The target was a Knr4/Smi1-like domain-containing protein from Phytohabitans flavus.

Target sequence: MSVLRPLWTEVTDWLSANAPGTLDDLRLPAGPARLREAEEEIGFSMPAELAEWWQLHDGTDTEASSLLPGYYMHGVSEMLNDWRIWRDVGLEVYLDQVQPEDSPEAGGPAYAFRPDFLPIGGDGAGNNIFVDCRPGARHACLMDYDHEAGALQPPLYASLADLLTQVSHAFRTGEPVRHRTPVVSEGRLSWDFA

Starting nanobody, numbered sequentially along its chain: QVQLQESGGGLVQAGGSLRLSCAASGTTRRLLIMGWYRQAPGKERELVAGIFGGGTLVYADSVKSRFTISRDNAKNTVYLQMNSLKPEDTAVYYCAAVIATRTLSYYWGQGTQVTVSS

Backbone model:
């Protein structure tokens, strides 16, 4: 069961009042059939909280709006696009090299992209924020995949609910999330370094 | 519109050298991951050399020690130096690159012919 709906209501109420252009930029929710198609391609069921996330909105088409500090927002199609590219790149690298052993559990280090990393955003520089579907206590945490180094940093957020909690808090207080504060320009939300 | 354009192909005698270039246009974004592929008549396309994450260089076994991939980020250009060429290297050579914007994209060039005569 997920707690995203109440947090989402807080976020969209704030967007309606302060950044209505960003609210308009959010694509309509992904349907259940689209989510099943995605799960068929990736080969496993996505975490229930992530499925709920895309049933609230299907990302954006723009670089002008984001709820993700430091990242553009993916919908299901953008997740699959980046997932396919990293899978293909990883296969080419693995053919010629011995890789260090990854952590078997979510939230731990990984030296190359894994099929159980689900990208939910990109930063325009080749890095993704992703939902980590490896098993363990930190299953479904949010991690950064650096295209040069891998996923070697600790989780950015414990969950999508944690992300929305911090975003909503920043809306109320102006306090930074990951060193970035919310800024509205021409009706659209972005995040500047604090 | 992003385009990749190969150049530097041609006819060369066995034992000779060629330098292929691949220039990206239509973007100010850095090429993140780039590679050279080749396809000989009647054969499937194969990776020849690539520059991958962290600057890792990958070469097909058949070209190791003879070919060198490199890049010039200021020119958004990737190169393939091909030395000690053999008739078996005869193929169309294609450049490919990954570019990041809001998402990732693969781009492919049109190809350049390399012919190595005995």
């Amino acid at each position: 069961m997920s707690v995203l709906r109440p947090l989402w209501t807080e976020v969209t109420d704030w967007l309606s009042a302060n950044a209505p252009g960003t609210l308009d930029d959010l694509r309509l929710p992904a349907g259940p059939a689209r989510l099943r198609e995605a799960e068929e391609e990736i080969g496993f069921s996505m975490p229930a909280e992530l499925a709920e996330w895309w049933q609230l909105h299907d990302g954006t088409d723009t670089e002008a709006s984001s709820l993700l500090p430091g990242y553009y927002m993916h919908g299901v199609s953008e997740m699959l696009n980046d997932w396919r590219i990293w899978r293909d790149v990883g296969l080419e690298v693995y053919l010629d090299q011995v890789q260090p052993e990854d952590s078997p559990e979510a939230g731990g280090p990984a030296y190359a992209f894994r099929p159980d990393f689900l990208p939910i955003g990109g930063d325009g520089a080749g890095n993704n924020i992703f939902v980590d579907c490896r098993p363990g206590a930190r299953h479904a945490c949010l991690m950064d995949y650096d295209h040069e180094a891998g996923a070697l940093q600790p989780p950015l957020y414990a969950s999508l609910a944690d992300l929305l909690t911090q975003v909503s808090h920043a809306f109320r207080t102006g306090e930074p999330v990951r060193h970035r504060t919310p800024v509205v320009s021409e009706g659209r939300l972005s995040w500047d370094f604090a | 519109q992003v385009q990749l354009q190969e150049s530097g192909g041609g006819l060369v005698q066995a034992g000779g050298s060629l330098r292929l270039s691949c220039a990206a246009s239509g973007t100010t974004r850095r090429l993140l991951i780039m590679g050279w592929y080749r396809q000989a008549p009647g054969k499937e396309r194969e990776l020849v050399a690539g520059i991958f994450g962290g600057g890792t260089l990958v070469y097909a076994d058949s070209v190791k020690s003879r070919f060198t991939i490199s890049r010039d980020n200021a020119k958004n250009t990737v190169y393939l130096q091909m030395n000690s060429l053999k008739p078996e290297d005869t193929a169309v050579y294609y450049c490919a690159a990954v570019i990041a914007t809001r998402t990732l994209s693969y781009y492919w060039g049109q190809g350049t012919q390399v012919t190595v005569s005995s």

Every structure and outcome below was computed by a structure prediction model, and none was measured in a lab.

## Step 1: Position 101

After the swap of Thr101 to Asn in CDR3, the binder was predicted to match the affinity of its parent, the best design so far. Threonine had only grazed the target's Glu63, Tyr72 and Gly124, and asparagine stayed just as loosely near Glu63 and Gly124. Neither small polar side chain seemed to contribute much, and Thr101 was kept.

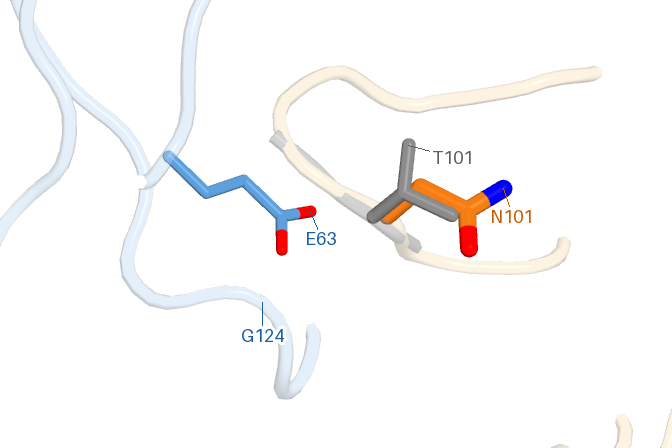
Thr101 to Asn near Glu63 and Gly124, with the old side chain in gray, the new one in orange and target residues in blue. In every panel, a dashed line is a polar contact in that particular model; the discussion ignores those that don't recur across predictions.

## Step 2: Position 33

Per the model, changing Ile33 to Tyr in CDR1 probably left affinity unaltered. Isoleucine had rested against Trp86 and Val89 on a target helix, whereas the larger ring kept only Val89. New contacts elsewhere, including some between CDR2 and the target's Glu148, brought no net benefit. The parent stood.

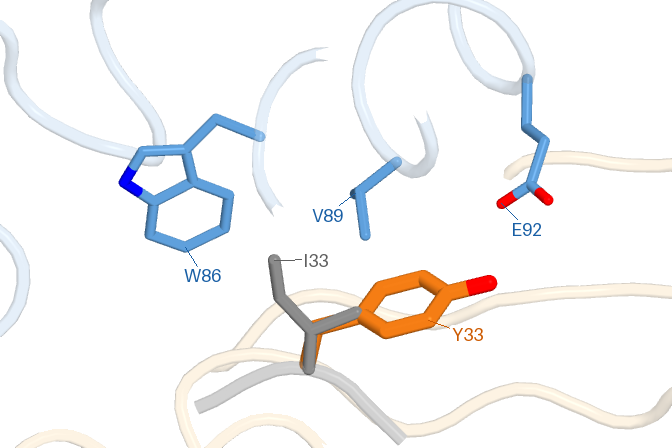
Ile33 to Tyr beside the target's Trp86, Val89 and Glu92.

## Step 3: Position 103

The Thr103 to Val variant, altered in CDR3, was expected to keep the parent's affinity. Both side chains leaned on the target's Glu78. Valine has nearly the shape of threonine but no hydroxyl, which suggested that this contact needed no hydrogen bond. The swap was not adopted.

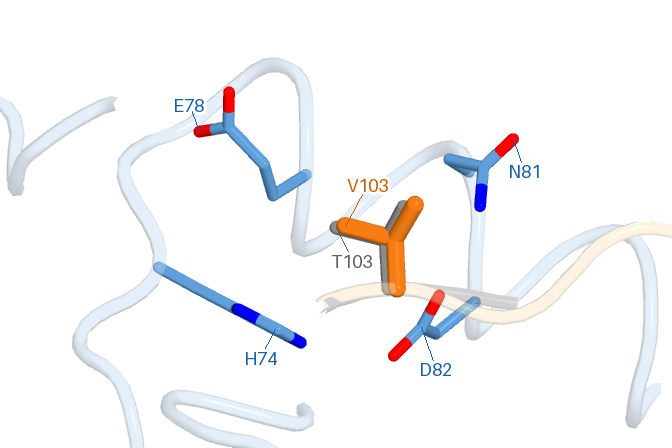
Thr103 to Val with the target's His74, Glu78, Asn81 and Asp82.

## Step 4: Position 53

Once the binder acquired Gly53 to Ser in CDR2, the modelled complex was more stable. Glycine had scarcely reached the target loop bearing His147 and Glu148, but serine, with its added hydroxyl, hydrogen-bonded to His147. The binder's Phe52 and the backbone of Gly54 also engaged Glu148, while its Leu47 met the target's Val93.

Some CDR1 contacts were lost, including the salt bridge from Arg30 to the target's Glu148. The better seating of CDR2 apparently outweighed them, and this design became the parent.

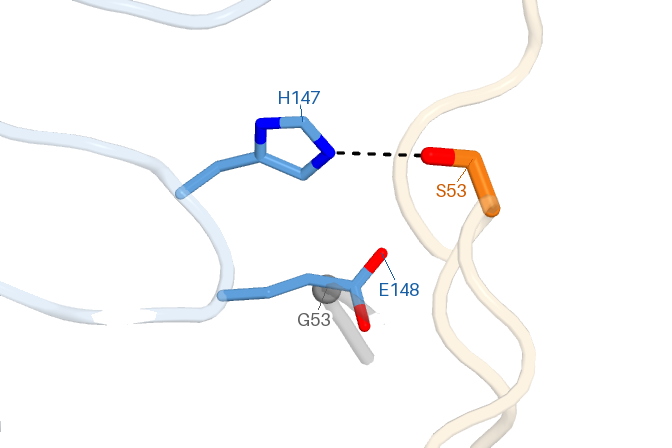
Gly53 to Ser near the target's His147 and Glu148, with the old binder laid onto the new pose.

## Step 5: Position 106

With Tyr106 to Leu in CDR3, the binder was predicted to grip the target better. Tyrosine had covered the target's Ile85 and Val89, while leucine touched only Ile85. The binder's framework residue Tyr37 now lay against Val89 and hydrogen-bonded to its backbone, and its Val58 shifted from the target's Val93 to Tyr94.

The smaller side chain may have let the framework settle against the helix while preserving a hydrophobic contact. Although the binder's Arg29 lost its salt bridge to the target's Glu63, Leu106 was carried forward.

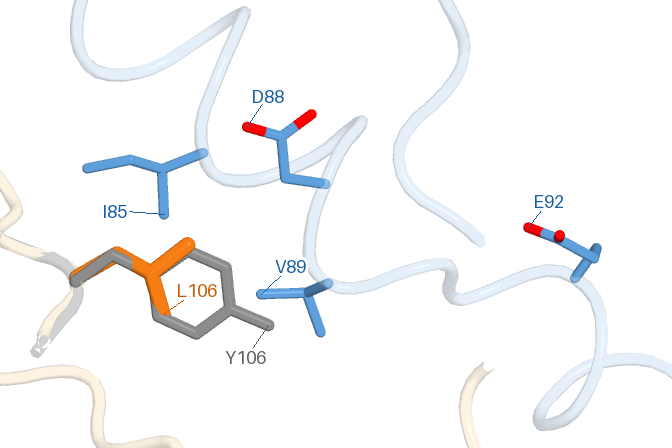
Tyr106 to Leu beside the target's Ile85, Asp88, Val89 and Glu92.

## Step 6: Position 101

The interaction made by the Thr101 to Ser variant kept the parent's computed strength. In this parent, the backbone of Thr101 hydrogen-bonded to that of the target's Gly124, whereas serine merely brushed that residue. The bond was apparently dispensable, and the parent was unchanged.

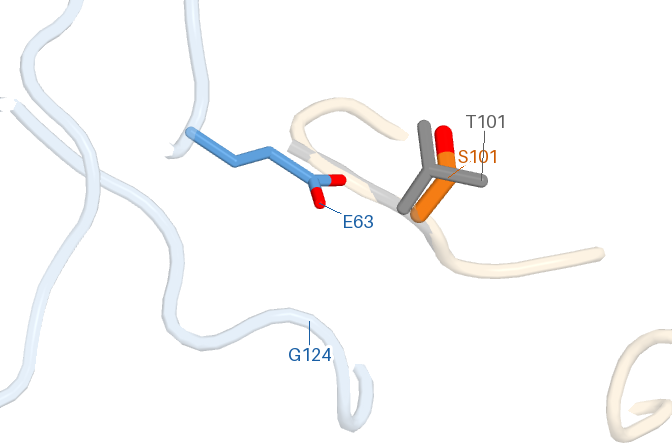
Thr101 to Ser near the target's Glu63 and Gly124.

## Step 7: Position 98

After Val98 to Asn in CDR3, the binder showed a large loss in predicted affinity. Valine had sat against the target's Ile85, while asparagine made only glancing contact with Ile85 and Val89. An amide gives up favorable bonds to water when it faces such a greasy surface, which probably explained the cost. New contacts from the binder's Phe52, Leu104 and Leu106 did not compensate, so Val98 stayed.

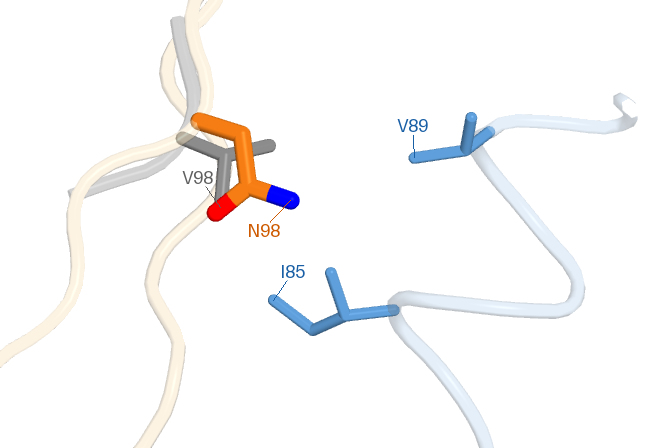
Val98 to Asn facing the target's Ile85 and Val89.

## Step 8: Position 29

According to the model, Arg29 to Val in CDR1 probably made no difference to affinity. The arginine was by now only skimming the target's Glu63, and valine found no lasting partner. There seemed to be little to lose at this position, and the parent was retained.

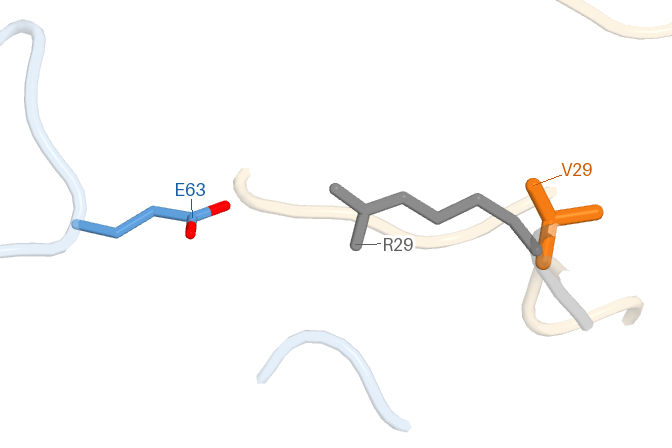
Arg29 to Val near the target's Glu63.

## Step 9: Positions 30, 32, 50 and 101

The variant combining Arg30 to Lys and Leu32 to Ile in CDR1, Gly50 to Phe in CDR2 and Thr101 to Asp in CDR3 was predicted to gain affinity. Phe50 reached the target's Leu91, adding a hydrophobic contact where glycine had offered none. Ile32 kept the target's Gly126 and His147 but traded Ala125 for Trp86. Lys30 lightly touched Ala125 and His147, where arginine had lacked a partner.

Asp101 looked less suitable, losing the backbone bond to the target's Gly124 and placing a negative charge near Glu63. The binder's Arg29 regained its salt bridge to Glu63, while Ser53 lost its bond to His147. The added nonpolar contacts were a plausible source of the gain, but no single swap could be credited. All four entered the new parent.

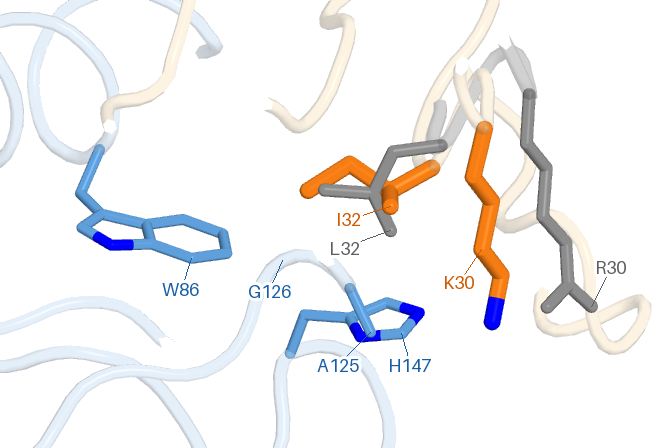
Leu32 to Ile and Arg30 to Lys with the target's Trp86, Ala125, Gly126 and His147.

## Step 10: Positions 32, 50, 53 and 101

When the binder took on Ile32 to Leu, Phe50 to Gly, Ser53 to Gly and Asp101 to Thr, the complex was computed to be less stable. These reversions removed the contacts of position 32 with the target's Trp86 and of position 50 with Leu91. Like the serine before it, Gly53 barely reached the target, but neighboring Phe52 left His147 and Glu148 for Tyr94.

Thr101 recovered its backbone bond to the target's Gly124, and Lys30 formed a salt bridge with Glu148. These polar gains seemingly failed to repay the lost packing, though the blame could not be apportioned. The parent stayed.

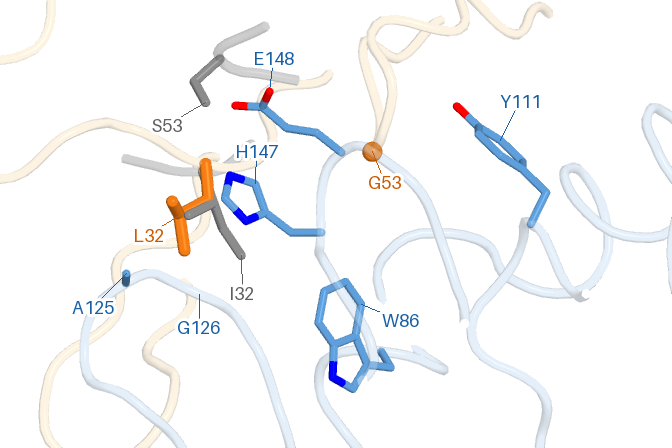
Ile32 to Leu and Ser53 to Gly with the target's Trp86, Tyr111, Ala125, Gly126, His147 and Glu148.

## Step 11: Positions 30, 32, 50 and 104

With Lys30 to Arg, Ile32 to Leu, Phe50 to Gly and Leu104 to Pro, the binder was expected to grip the target far worse. Leu104, in CDR3, had nestled among the target's Asp82, Ile85, Trp86 and Gly126, with backbone hydrogen bonds to Asn81 and Asp82. Proline kept most of that packing but lost Gly126 and the bond to Asp82, consistent with its lack of a backbone NH.

Arg30 remained marginal, positions 32 and 50 again gave up the target's Trp86 and Leu91, and the binder's Val98 came off Ile85. Proline may have unsettled CDR3, but its effect was not isolated. None of these swaps was kept.

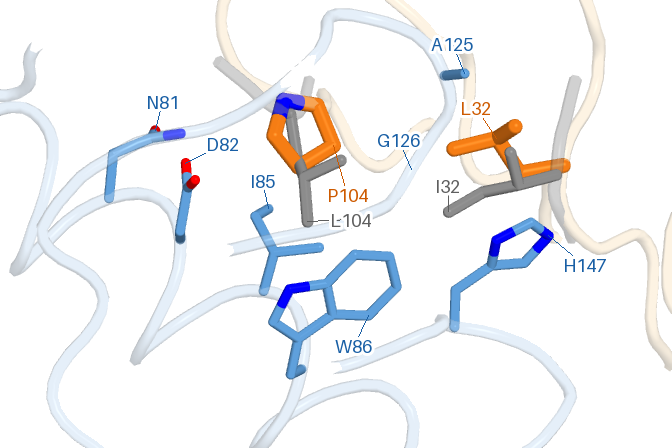
Leu104 to Pro and Ile32 to Leu with the target's Asn81, Asp82, Ile85, Trp86, Ala125, Gly126 and His147.

## Step 12: Position 30

The interaction made by the Lys30 to Thr variant was modelled as equal in strength to the parent's. Lysine had only brushed the target's Ala125 and His147, and the shorter threonine made no persistent contact. A positive charge here thus appeared unnecessary. The parent remained in place.

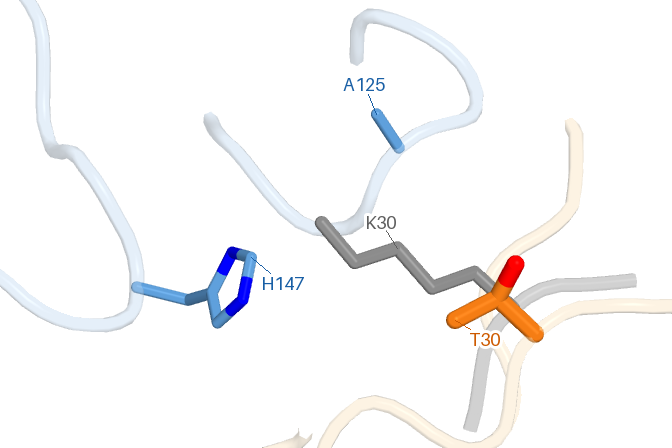
Lys30 to Thr near the target's Ala125 and His147.

## Step 13: Positions 29, 54, 59 and 104

After Arg29 to Leu, Gly54 to Ala, Tyr59 to Trp and Leu104 to Ser, the binder's predicted affinity fell far below the parent's. Ser104 preserved the backbone bonds to the target's Asn81 and Asp82 but lost all of leucine's packing. Leu29 could not form the salt bridge to Glu63. In CDR2, Ala54 and Trp59 kept their backbone bonds to the target's Glu148 and Gln97, respectively, although Gly55 and Thr56 lost theirs to Glu148.

Stripping a large nonpolar side chain from the target's Ile85 and Trp86 was a likely cause, but the other swaps may have contributed. The variant was discarded.

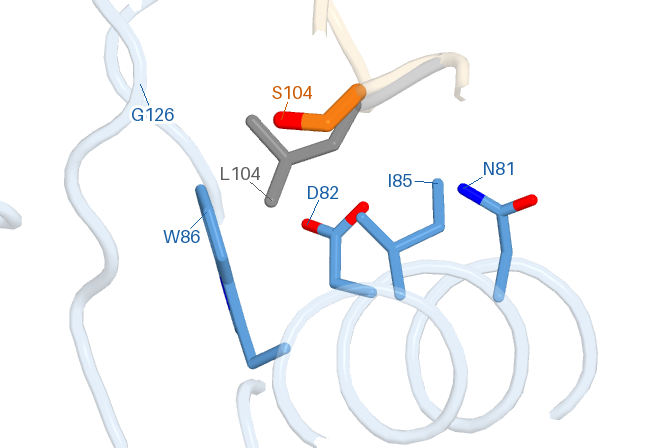
Leu104 to Ser with the target's Asn81, Asp82, Ile85, Trp86 and Gly126.

## Step 14: Position 32

Per the model, Ile32 to Val probably did not alter affinity. Shorter by one carbon, valine held on to the target's His147 but no longer reached Trp86 or Gly126, while the binder's Lys30 settled against Ala125. This argued against the Trp86 contact being decisive by itself. Ile32 was retained.

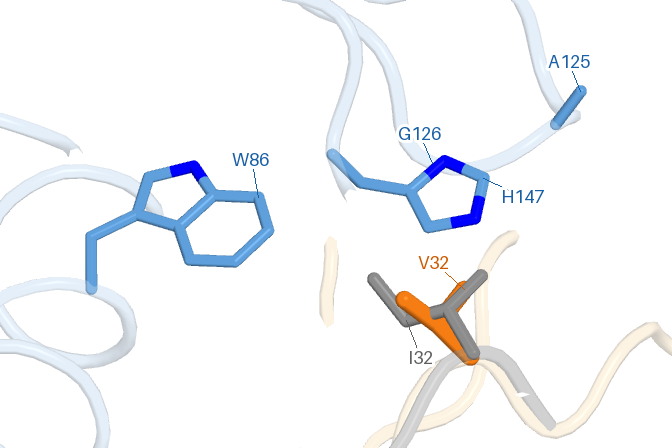
Ile32 to Val with the target's Trp86, Ala125, Gly126 and His147.

## Step 15: Position 33

The Ile33 to Leu variant was predicted to hold the parent's affinity. Isoleucine now only grazed the target's Trp86 and Val89. Leucine lay more firmly on Val89, but the binder's Arg29 lost its salt bridge to the target's Glu63. These changes either balanced or mattered little, and the swap was not taken up.

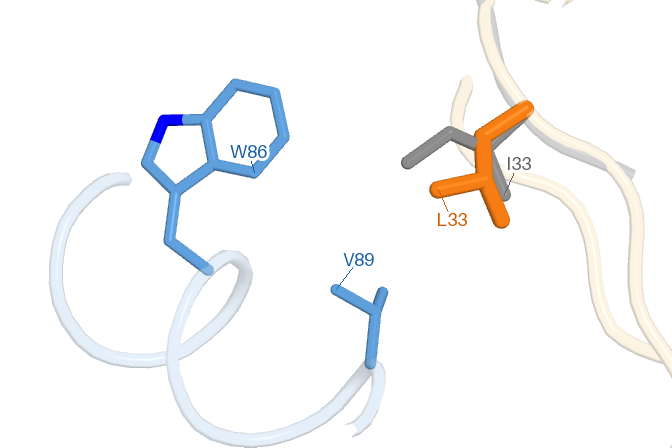
Ile33 to Leu beside the target's Trp86 and Val89.

## What the predictions favored

The best design came from step 9 and carried Lys30, Ile32, Phe50, Ser53, Asp101 and Leu106. It was predicted to bind far better than the starting nanobody, with a confidently modelled interface.

Final sequence: QVQLQESGGGLVQAGGSLRLSCAASGTTRKLIIMGWYRQAPGKERELVAFIFSGGTLVYADSVKSRFTISRDNAKNTVYLQMNSLKPEDTAVYYCAAVIADRTLSLYWGQGTQVTVSS

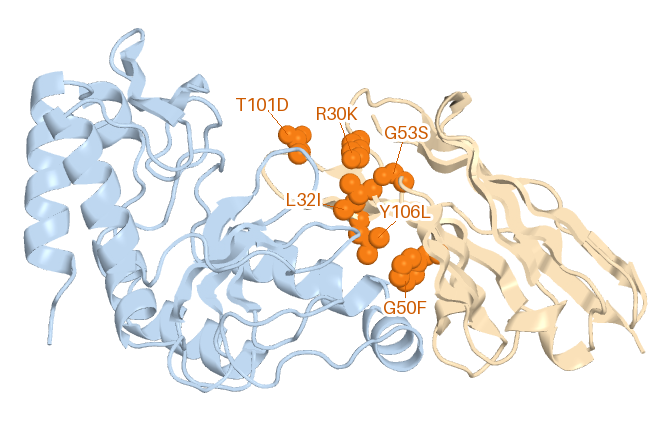
The final complex, with the target in pale blue, the binder in pale orange and the side chains that differ from the start as orange spheres.

The predictions favored nonpolar side chains along the target's helical surface. The binder's Val98, Leu104 and Leu106 gathered on Ile85, with leucine preferred to tyrosine at 106. Tyr37, Leu47, Phe50 and Val58 covered the target's Val89, Val93, Leu91 and Tyr94, respectively.

Polar contacts flanked this patch. Serine was favored over glycine at binder position 53, although its bond to His147 did not persist, and the neighboring CDR2 backbone held the target's Glu148. The binder's Arg102, never varied, formed a salt bridge with Glu78, and the backbone of Leu104 bonded to Asn81 and Asp82.

Binder positions 29, 30, 32, 33, 101 and 103 tolerated the single swaps tried, without predicted gain. The clearest thing to avoid was a polar side chain such as asparagine at 98. With less certainty, because they came in groups, the predictions also disfavored proline or serine at 104 and a return to glycine at 50.